# An antibody Fv against a bacterial competence regulator

Our target was a bacterial regulator of competence-specific genes. The site brought together its N-terminal helix, a turn between two strands, and a stretch rich in acidic residues.

The target sequence: MELAEFLAPLGQITVSRFFGGAGLSIDKLQFAFVIKGTLYLRVDERSRPAFEARGCQPFRYATKEKTVTVGSYYEVPAEIADEPDALLDWVSRLRRGALS

The starting antibody Fv: VH: EVQLLESGGGLVQPGGSLRLSCAASGFTFDDYEMSWVRQAPGKGLEWVSSIKADNGRTYYADSVKGRFTISRDNSKNTLYLQMNSLRAEDTAVYYCARVYDYYSTDIKTMDVWGQGTTVTVSS VL: QAVLTQPASLSASPGASASLTCTLRSGKLSIFRIIYWYQQKPGSPPQYLLRYRSDSSKQQGSGVPSRFSGSKDASANAGILLISGLQSEDEADYYCMIWRAKRAVFGGGTKLTVL

Modelled complex:
Amino acid sequence: MELAEFLAPLGQITVSRFFGGAGLSIDKLQFAFVIKGTLYLRVDERSRPAFEARGCQPFRYATKEKTVTVGSYYEVPAEIADEPDALLDWVSRLRRGALS
Amino acid sequence: EVQLLESGGGLVQPGGSLRLSCAASGFTFDDYEMSWVRQAPGKGLEWVSSIKADNGRTYYADSVKGRFTISRDNSKNTLYLQMNSLRAEDTAVYYCARVYDYYSTDIKTMDVWGQGTTVTVSS
Amino acid sequence: QAVLTQPASLSASPGASASLTCTLRSGKLSIFRIIYWYQQKPGSPPQYLLRYRSDSSKQQGSGVPSRFSGSKDASANAGILLISGLQSEDEADYYCMIWRAKRAVFGGGTKLTVL
Repeated sequence: MELAEFLAPLGQITVSRFFGGAGLSIDKLQFAFVIKGTLYLRVDERSRPAFEARGCQPFRYATKEKTVTVGSYYEVPAEIADEPDALLDWVSRLRRGALS
Repeated sequence: EVQLLESGGGLVQPGGSLRLSCAASGFTFDDYEMSWVRQAPGKGLEWVSSIKADNGRTYYADSVKGRFTISRDNSKNTLYLQMNSLRAEDTAVYYCARVYDYYSTDIKTMDVWGQGTTVTVSS
Repeated sequence: QAVLTQPASLSASPGASASLTCTLRSGKLSIFRIIYWYQQKPGSPPQYLLRYRSDSSKQQGSGVPSRFSGSKDASANAGILLISGLQSEDEADYYCMIWRAKRAVFGGGTKLTVL
């Protein structure tokens, strides 16, 4: 709810369940996911390097046999996660394919 | 009833080490970010360190980075703070706090605090 | 220089109002920034009072009376804790806090005296 209000300049956001957390979508395309207080953003091969360069980790969850890595979702860089204007700018650039 | 109980404080000489513990009860410990916050005598609150619930990432105040290590043992519902290379300015009451951020990444409330444990660094 | 500054002390009479300021000294206090408020009475740990982002995004802590409220003063780059109908039990230290880059930043605290 609060995060969707904060990100509202990006478009009309719908919230749904995803991996025991909350998924955020615009135009039926999920771009973000929140679980246990961590925001993960959907990445692709073009954007992933910008996250990795900043030490961001992919979402991981445990099964009884192994830890599974979800390489399509990366945590937001710490320096922007709690900086509202920087976060909105980061997500906006990510969605436009302009992230570096 | 949600409770946090710190222990392990004491008197230590400069350069010494201490390990603080925070025993949690009454809630699903694994689901919560946890923090250490300290308060020097007659002074205000100073955040020390936090550990995330989902991925275990740790964050430190610049004043303690490299000397203090936060950790958690979810099987024992216990938060730890290993304090090395202690200095006089580390003298404080140390509180543990639960960080509540249900369904949100930007709403992070320290909603439950322990009673604190006192660390005195003196020669 | 401190990131958040609060006046060291403030006095007010029972039944009056007190307005406690929390000034962000580094960066802009945006309309999306959340200010958290904590109360600490002598000999006790801090307790969560409330948080404020906007009138549509705020929360009162459990059991915190409605006479406690938060706001922002954009021209002063400050969060505000308003306590109306002051009671003797409101005498305490009050801390504001923000999260910045996953680090909590507390103000220096205000000692409120109710006389």

Every structure and outcome here was computed, and none was measured. Numbering runs sequentially along each chain, with binder residues marked VH or VL. Each mutant was made from the current lead, initially the starting design, and compared with it.

## The CDR3 loops

Let's begin with VH I107E, at an isoleucine that rested against target E2. The thing to know about this mutation is that it weakened the predicted interaction. No reliable pose emerged, but placing one glutamate beside another plausibly caused repulsion.

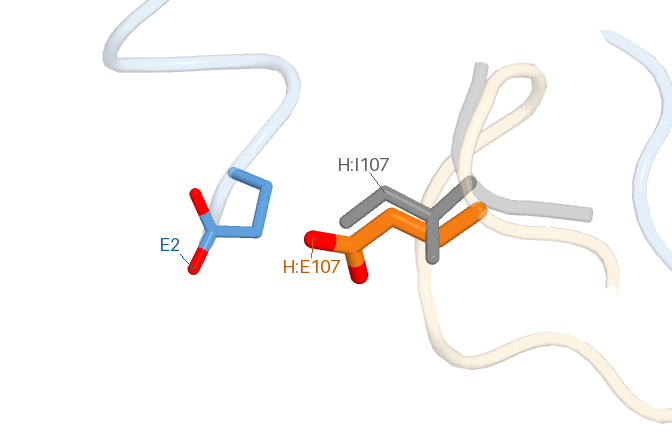
VH I107E beside target E2, with the old side chain gray, the new one orange and the target blue. Here and below, any dashes link polar atoms that lie close in one sampled model; the discussion ignores those that don't recur across predictions.

Next came VH T105L + VL K102S. The threonine lay against target G37, T38 and L39, while the lysine touched target A78 and hydrogen-bonded through its backbone to D82. The pair made predicted binding about the same, so the lead stayed. Of those contacts, leucine kept only L39 and serine only the backbone bond, and VH K52 lost its hydrogen bond to target T38. The contacts don't explain why these losses cost so little.

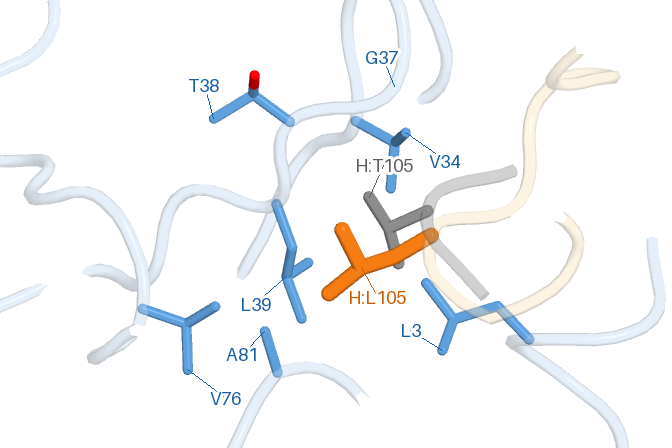
VH T105L among target V34, G37, T38 and L39.

VH Y103M + VL A101Y changed a tyrosine that grazed target V34 and an alanine that sat against target E79. Afterward, the binder was predicted to hold on more loosely than the current lead. Its placement was uncertain, and neither mutation could be blamed alone.

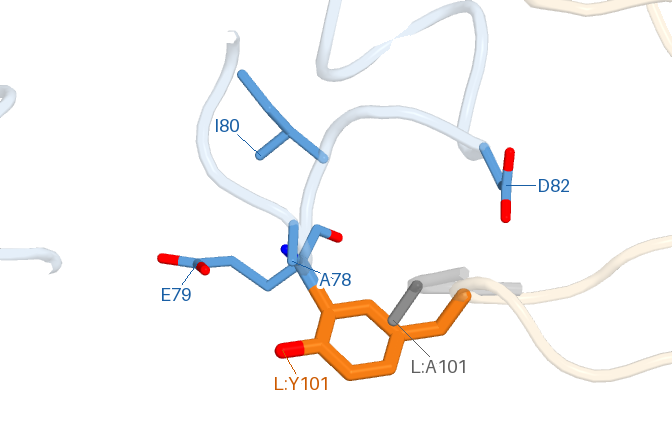
VL A101Y near target A78, E79 and D82.

## The target's strands and acidic residues

VH R57K exchanged an arginine in CDR2 that formed a salt bridge with target E75. Carrying lysine, the binder was expected to bind worse than the current lead. There was no trustworthy pose, but positive charge alone apparently wasn't enough.

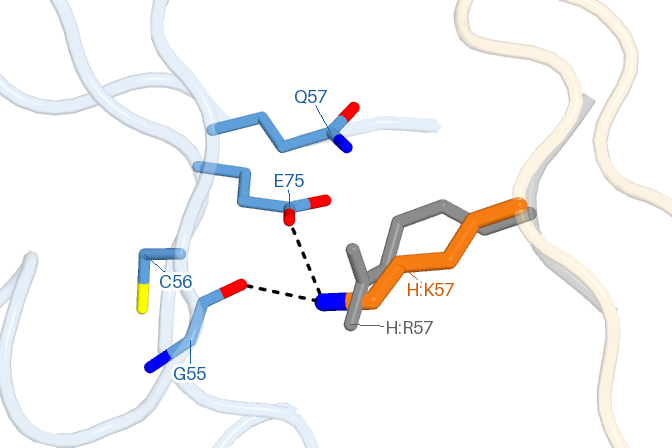
VH R57K with target G55, Q57 and E75.

Nearby, VH Y59N replaced a tyrosine that only brushed target A78. The point to take away is that it weakened the modelled interaction. So faint a contact explains little, and the mutant's geometry remained unsettled.

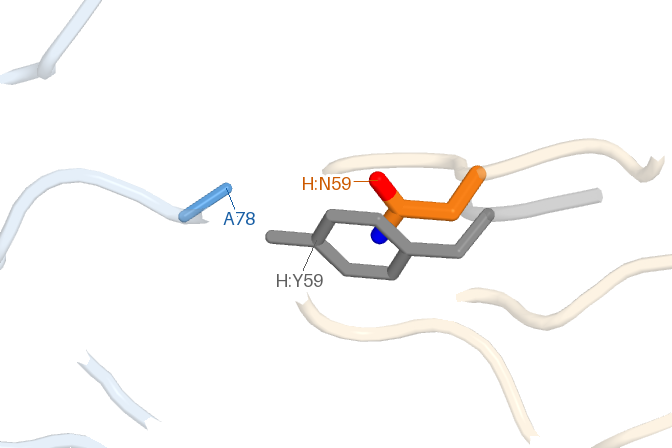
VH Y59N beside target A78.

Then VH T105L appeared alone, again replacing the threonine against target G37, T38 and L39. It made predicted binding weaker, with no dependable pose. Leucine may have fitted this turn poorly, and VL K102S may have offset that cost in the earlier pair.

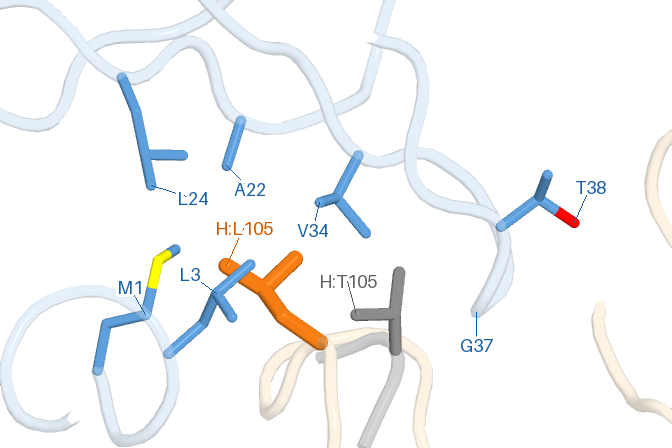
VH T105L with target L3, V34, G37 and T38.

VL R53S took out an arginine paired with target E2. After this mutation, the modelled binder held on more loosely than the current lead. Losing the salt bridge could have been the reason, though the serine couldn't be placed with confidence.

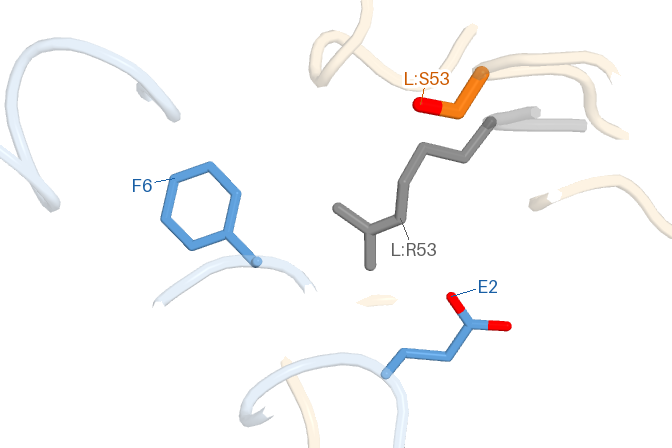
VL R53S near target E2 and F6.

VL R100Y replaced another arginine, this one bridging to target E83. With tyrosine there, the binder was predicted to bind worse than the current lead. The pose was unclear, but a neutral ring would presumably have offered this acidic patch less attraction.

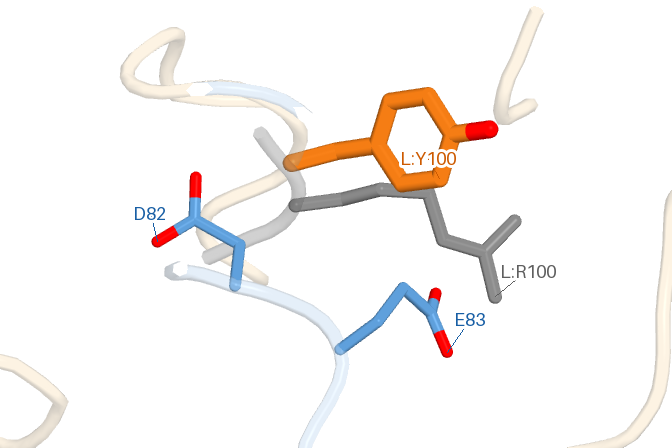
VL R100Y beside target D82 and E83.

VH D54M changed an aspartate that touched target K36 and T38 and hydrogen-bonded to T38 and Y40. What matters here is that it weakened the computed interaction. Without a firm pose, we can only infer that methionine failed to replace those hydrogen bonds. The starting design remained the lead.

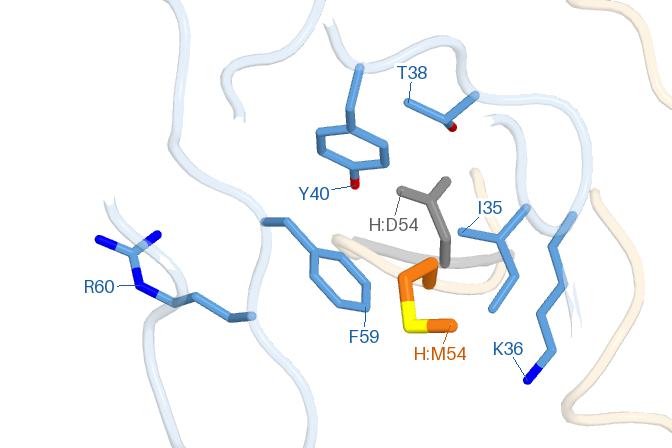
VH D54M among target K36, T38 and Y40.

## The CDR1 loops and VH CDR2

VL F32G removed a ring that leaned on target F6 and P84. It made predicted binding stronger, and this mutant became the current lead. Glycine scarcely reached either residue, but neighboring VL R33 now settled against target P84. Perhaps shedding bulk, or gaining backbone freedom, let the loop sit more comfortably.

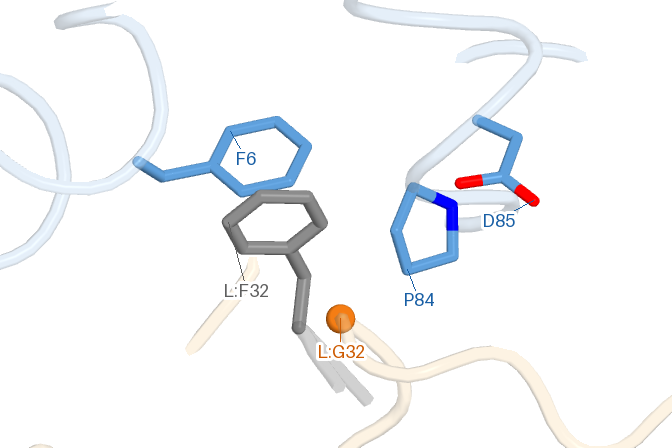
VL F32G with target F6, P84 and D85.

Now consider VH R57Q. In this lead, the arginine lay against target E75, formed a salt bridge with it, and hydrogen-bonded to the backbone of target G55. After the mutation, the binder was expected to hold on more loosely than the current lead. The glutamine merely grazed target Q57, although VH K52 gained contact with target T38. Taken with lysine's result, this suggested that arginine's charge and its long, forked shape both mattered.

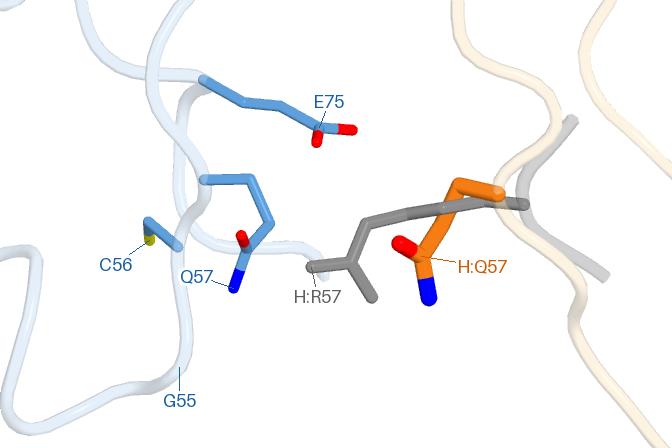
VH R57Q near target G55, Q57 and E75.

VH D30W altered an aspartate that hardly touched target K36. Carrying tryptophan, the binder was predicted to bind far worse than the current lead. The new residue also just skimmed K36, while VL R33 lost its contact with target P84. These small changes don't account for so large a drop.

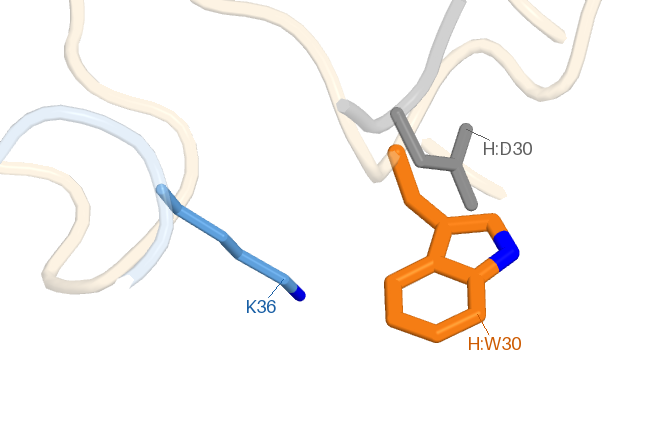
VH D30W beside target K36.

## VH CDR3 and the target's helices

VH D106I replaced an aspartate with no consistent target contact. The thing to know is that it strengthened the predicted interaction, so it joined VL F32G in the lead. Isoleucine nestled among target L3, F6, P84 and L87. Alongside it, VH T105 gained contacts with target V34 and G37, and VH I107 with target F6.

There were costs: VL R33 lost target P84 and its hydrogen bond to the D82 backbone, and VL R53 lost its salt bridge to target E2. Covering a hydrophobic patch with a nonpolar side chain probably outweighed them.

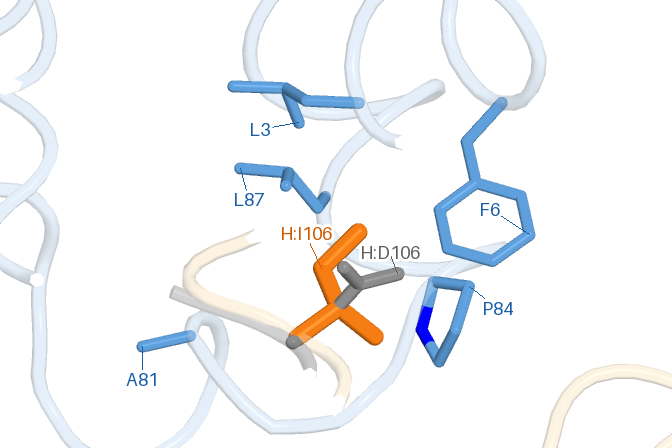
VH D106I among target L3, F6, P84 and L87.

## The VL loops and VH CDR2

VL I31S + VL K102G changed two loops. The isoleucine brushed target D85, and the lysine still touched target A78 and bonded through its backbone to D82. Together they made predicted binding stronger, and both were carried forward.

Serine hydrogen-bonded to target E83 and rested against D85, while glycine preserved the backbone bond. VH Y59 gained contact with target A78 and VL A101 with target E79, though VH D31 lost its salt bridge to target K36. Smaller residues may have allowed a closer fit, but neither mutation was tested alone.

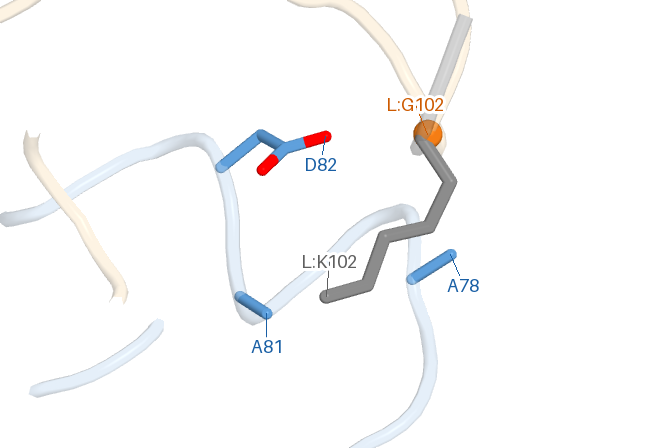
VL K102G near target A78, A81 and D82.

VH A53P + VH Y59R replaced an alanine that grazed target K36 and the tyrosine now against target A78. After these mutations, the modelled binder held on more loosely than the current lead. Proline pressed against K36, but arginine scarcely reached A78.

Elsewhere, VH D54 traded packing against target Y40 for a hydrogen bond to T38, and VL R53 met target P84. VH K108 lost its salt bridge to target D82, and VL S31 its bond to target E83. The losses may have dominated, though we can't assign them to either mutation.

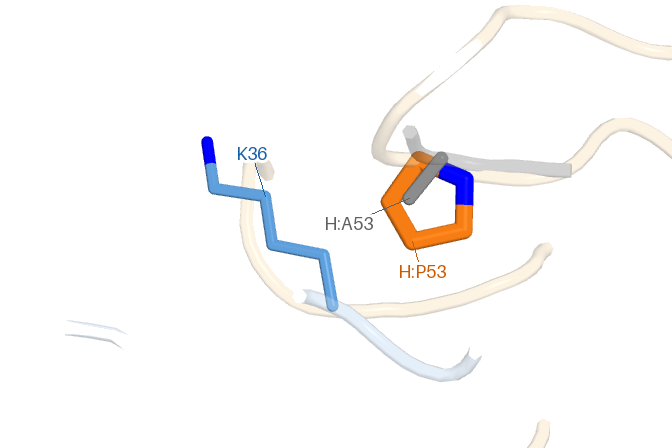
VH A53P beside target K36.

VL R33Q changed an arginine that formed a salt bridge with target E83. Carrying glutamine, the binder was computed to bind worse than the current lead. Glutamine made only glancing contact with E83, and VL S31 lost hold of target E83 and D85. VL R100 picked up a bridge to target E83, apparently without making up the difference.

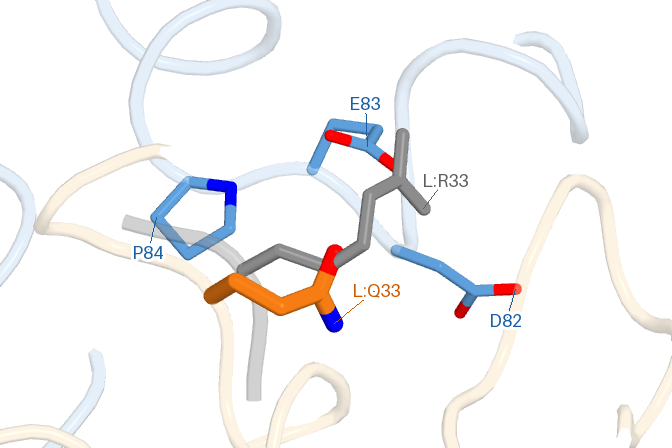
VL R33Q with target D82, E83 and P84.

## The whole interface

The best design carried VH D106I + VL I31S + VL F32G + VL K102G. It was predicted to bind far better than the start, with a confidently modelled interface.

Its sequence: VH: EVQLLESGGGLVQPGGSLRLSCAASGFTFDDYEMSWVRQAPGKGLEWVSSIKADNGRTYYADSVKGRFTISRDNSKNTLYLQMNSLRAEDTAVYYCARVYDYYSTIIKTMDVWGQGTTVTVSS VL: QAVLTQPASLSASPGASASLTCTLRSGKLSSGRIIYWYQQKPGSPPQYLLRYRSDSSKQQGSGVPSRFSGSKDASANAGILLISGLQSEDEADYYCMIWRAGRAVFGGGTKLTVL

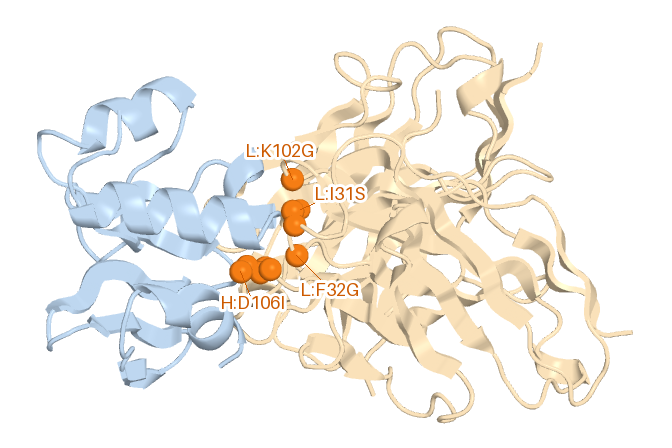
The final complex, with the target pale blue, the binder pale orange and side chains that differ from the start as orange spheres.

So what did this target want? The predictions favored nonpolar side chains at VH I106 and I107, covering the patch around target F6, beside a compact VH T105 against the turn. They favored arginine at VH 57 for target E75 and at VL 33 for target E83, and a hydrogen-bonding aspartate at VH 54 for target Y40. VH K108 and VL R51 supplied further positive charge opposite target D82 and E2.

They also favored glycine at VL 32, small residues at VL 31 and 102 taken together, and keeping VH Y59, VL R53 and VL R100. The things to avoid, by these predictions, were an acid facing target E2, tryptophan at VH 30, and giving up the arginines that faced the target's acids, even for lysine at VH 57.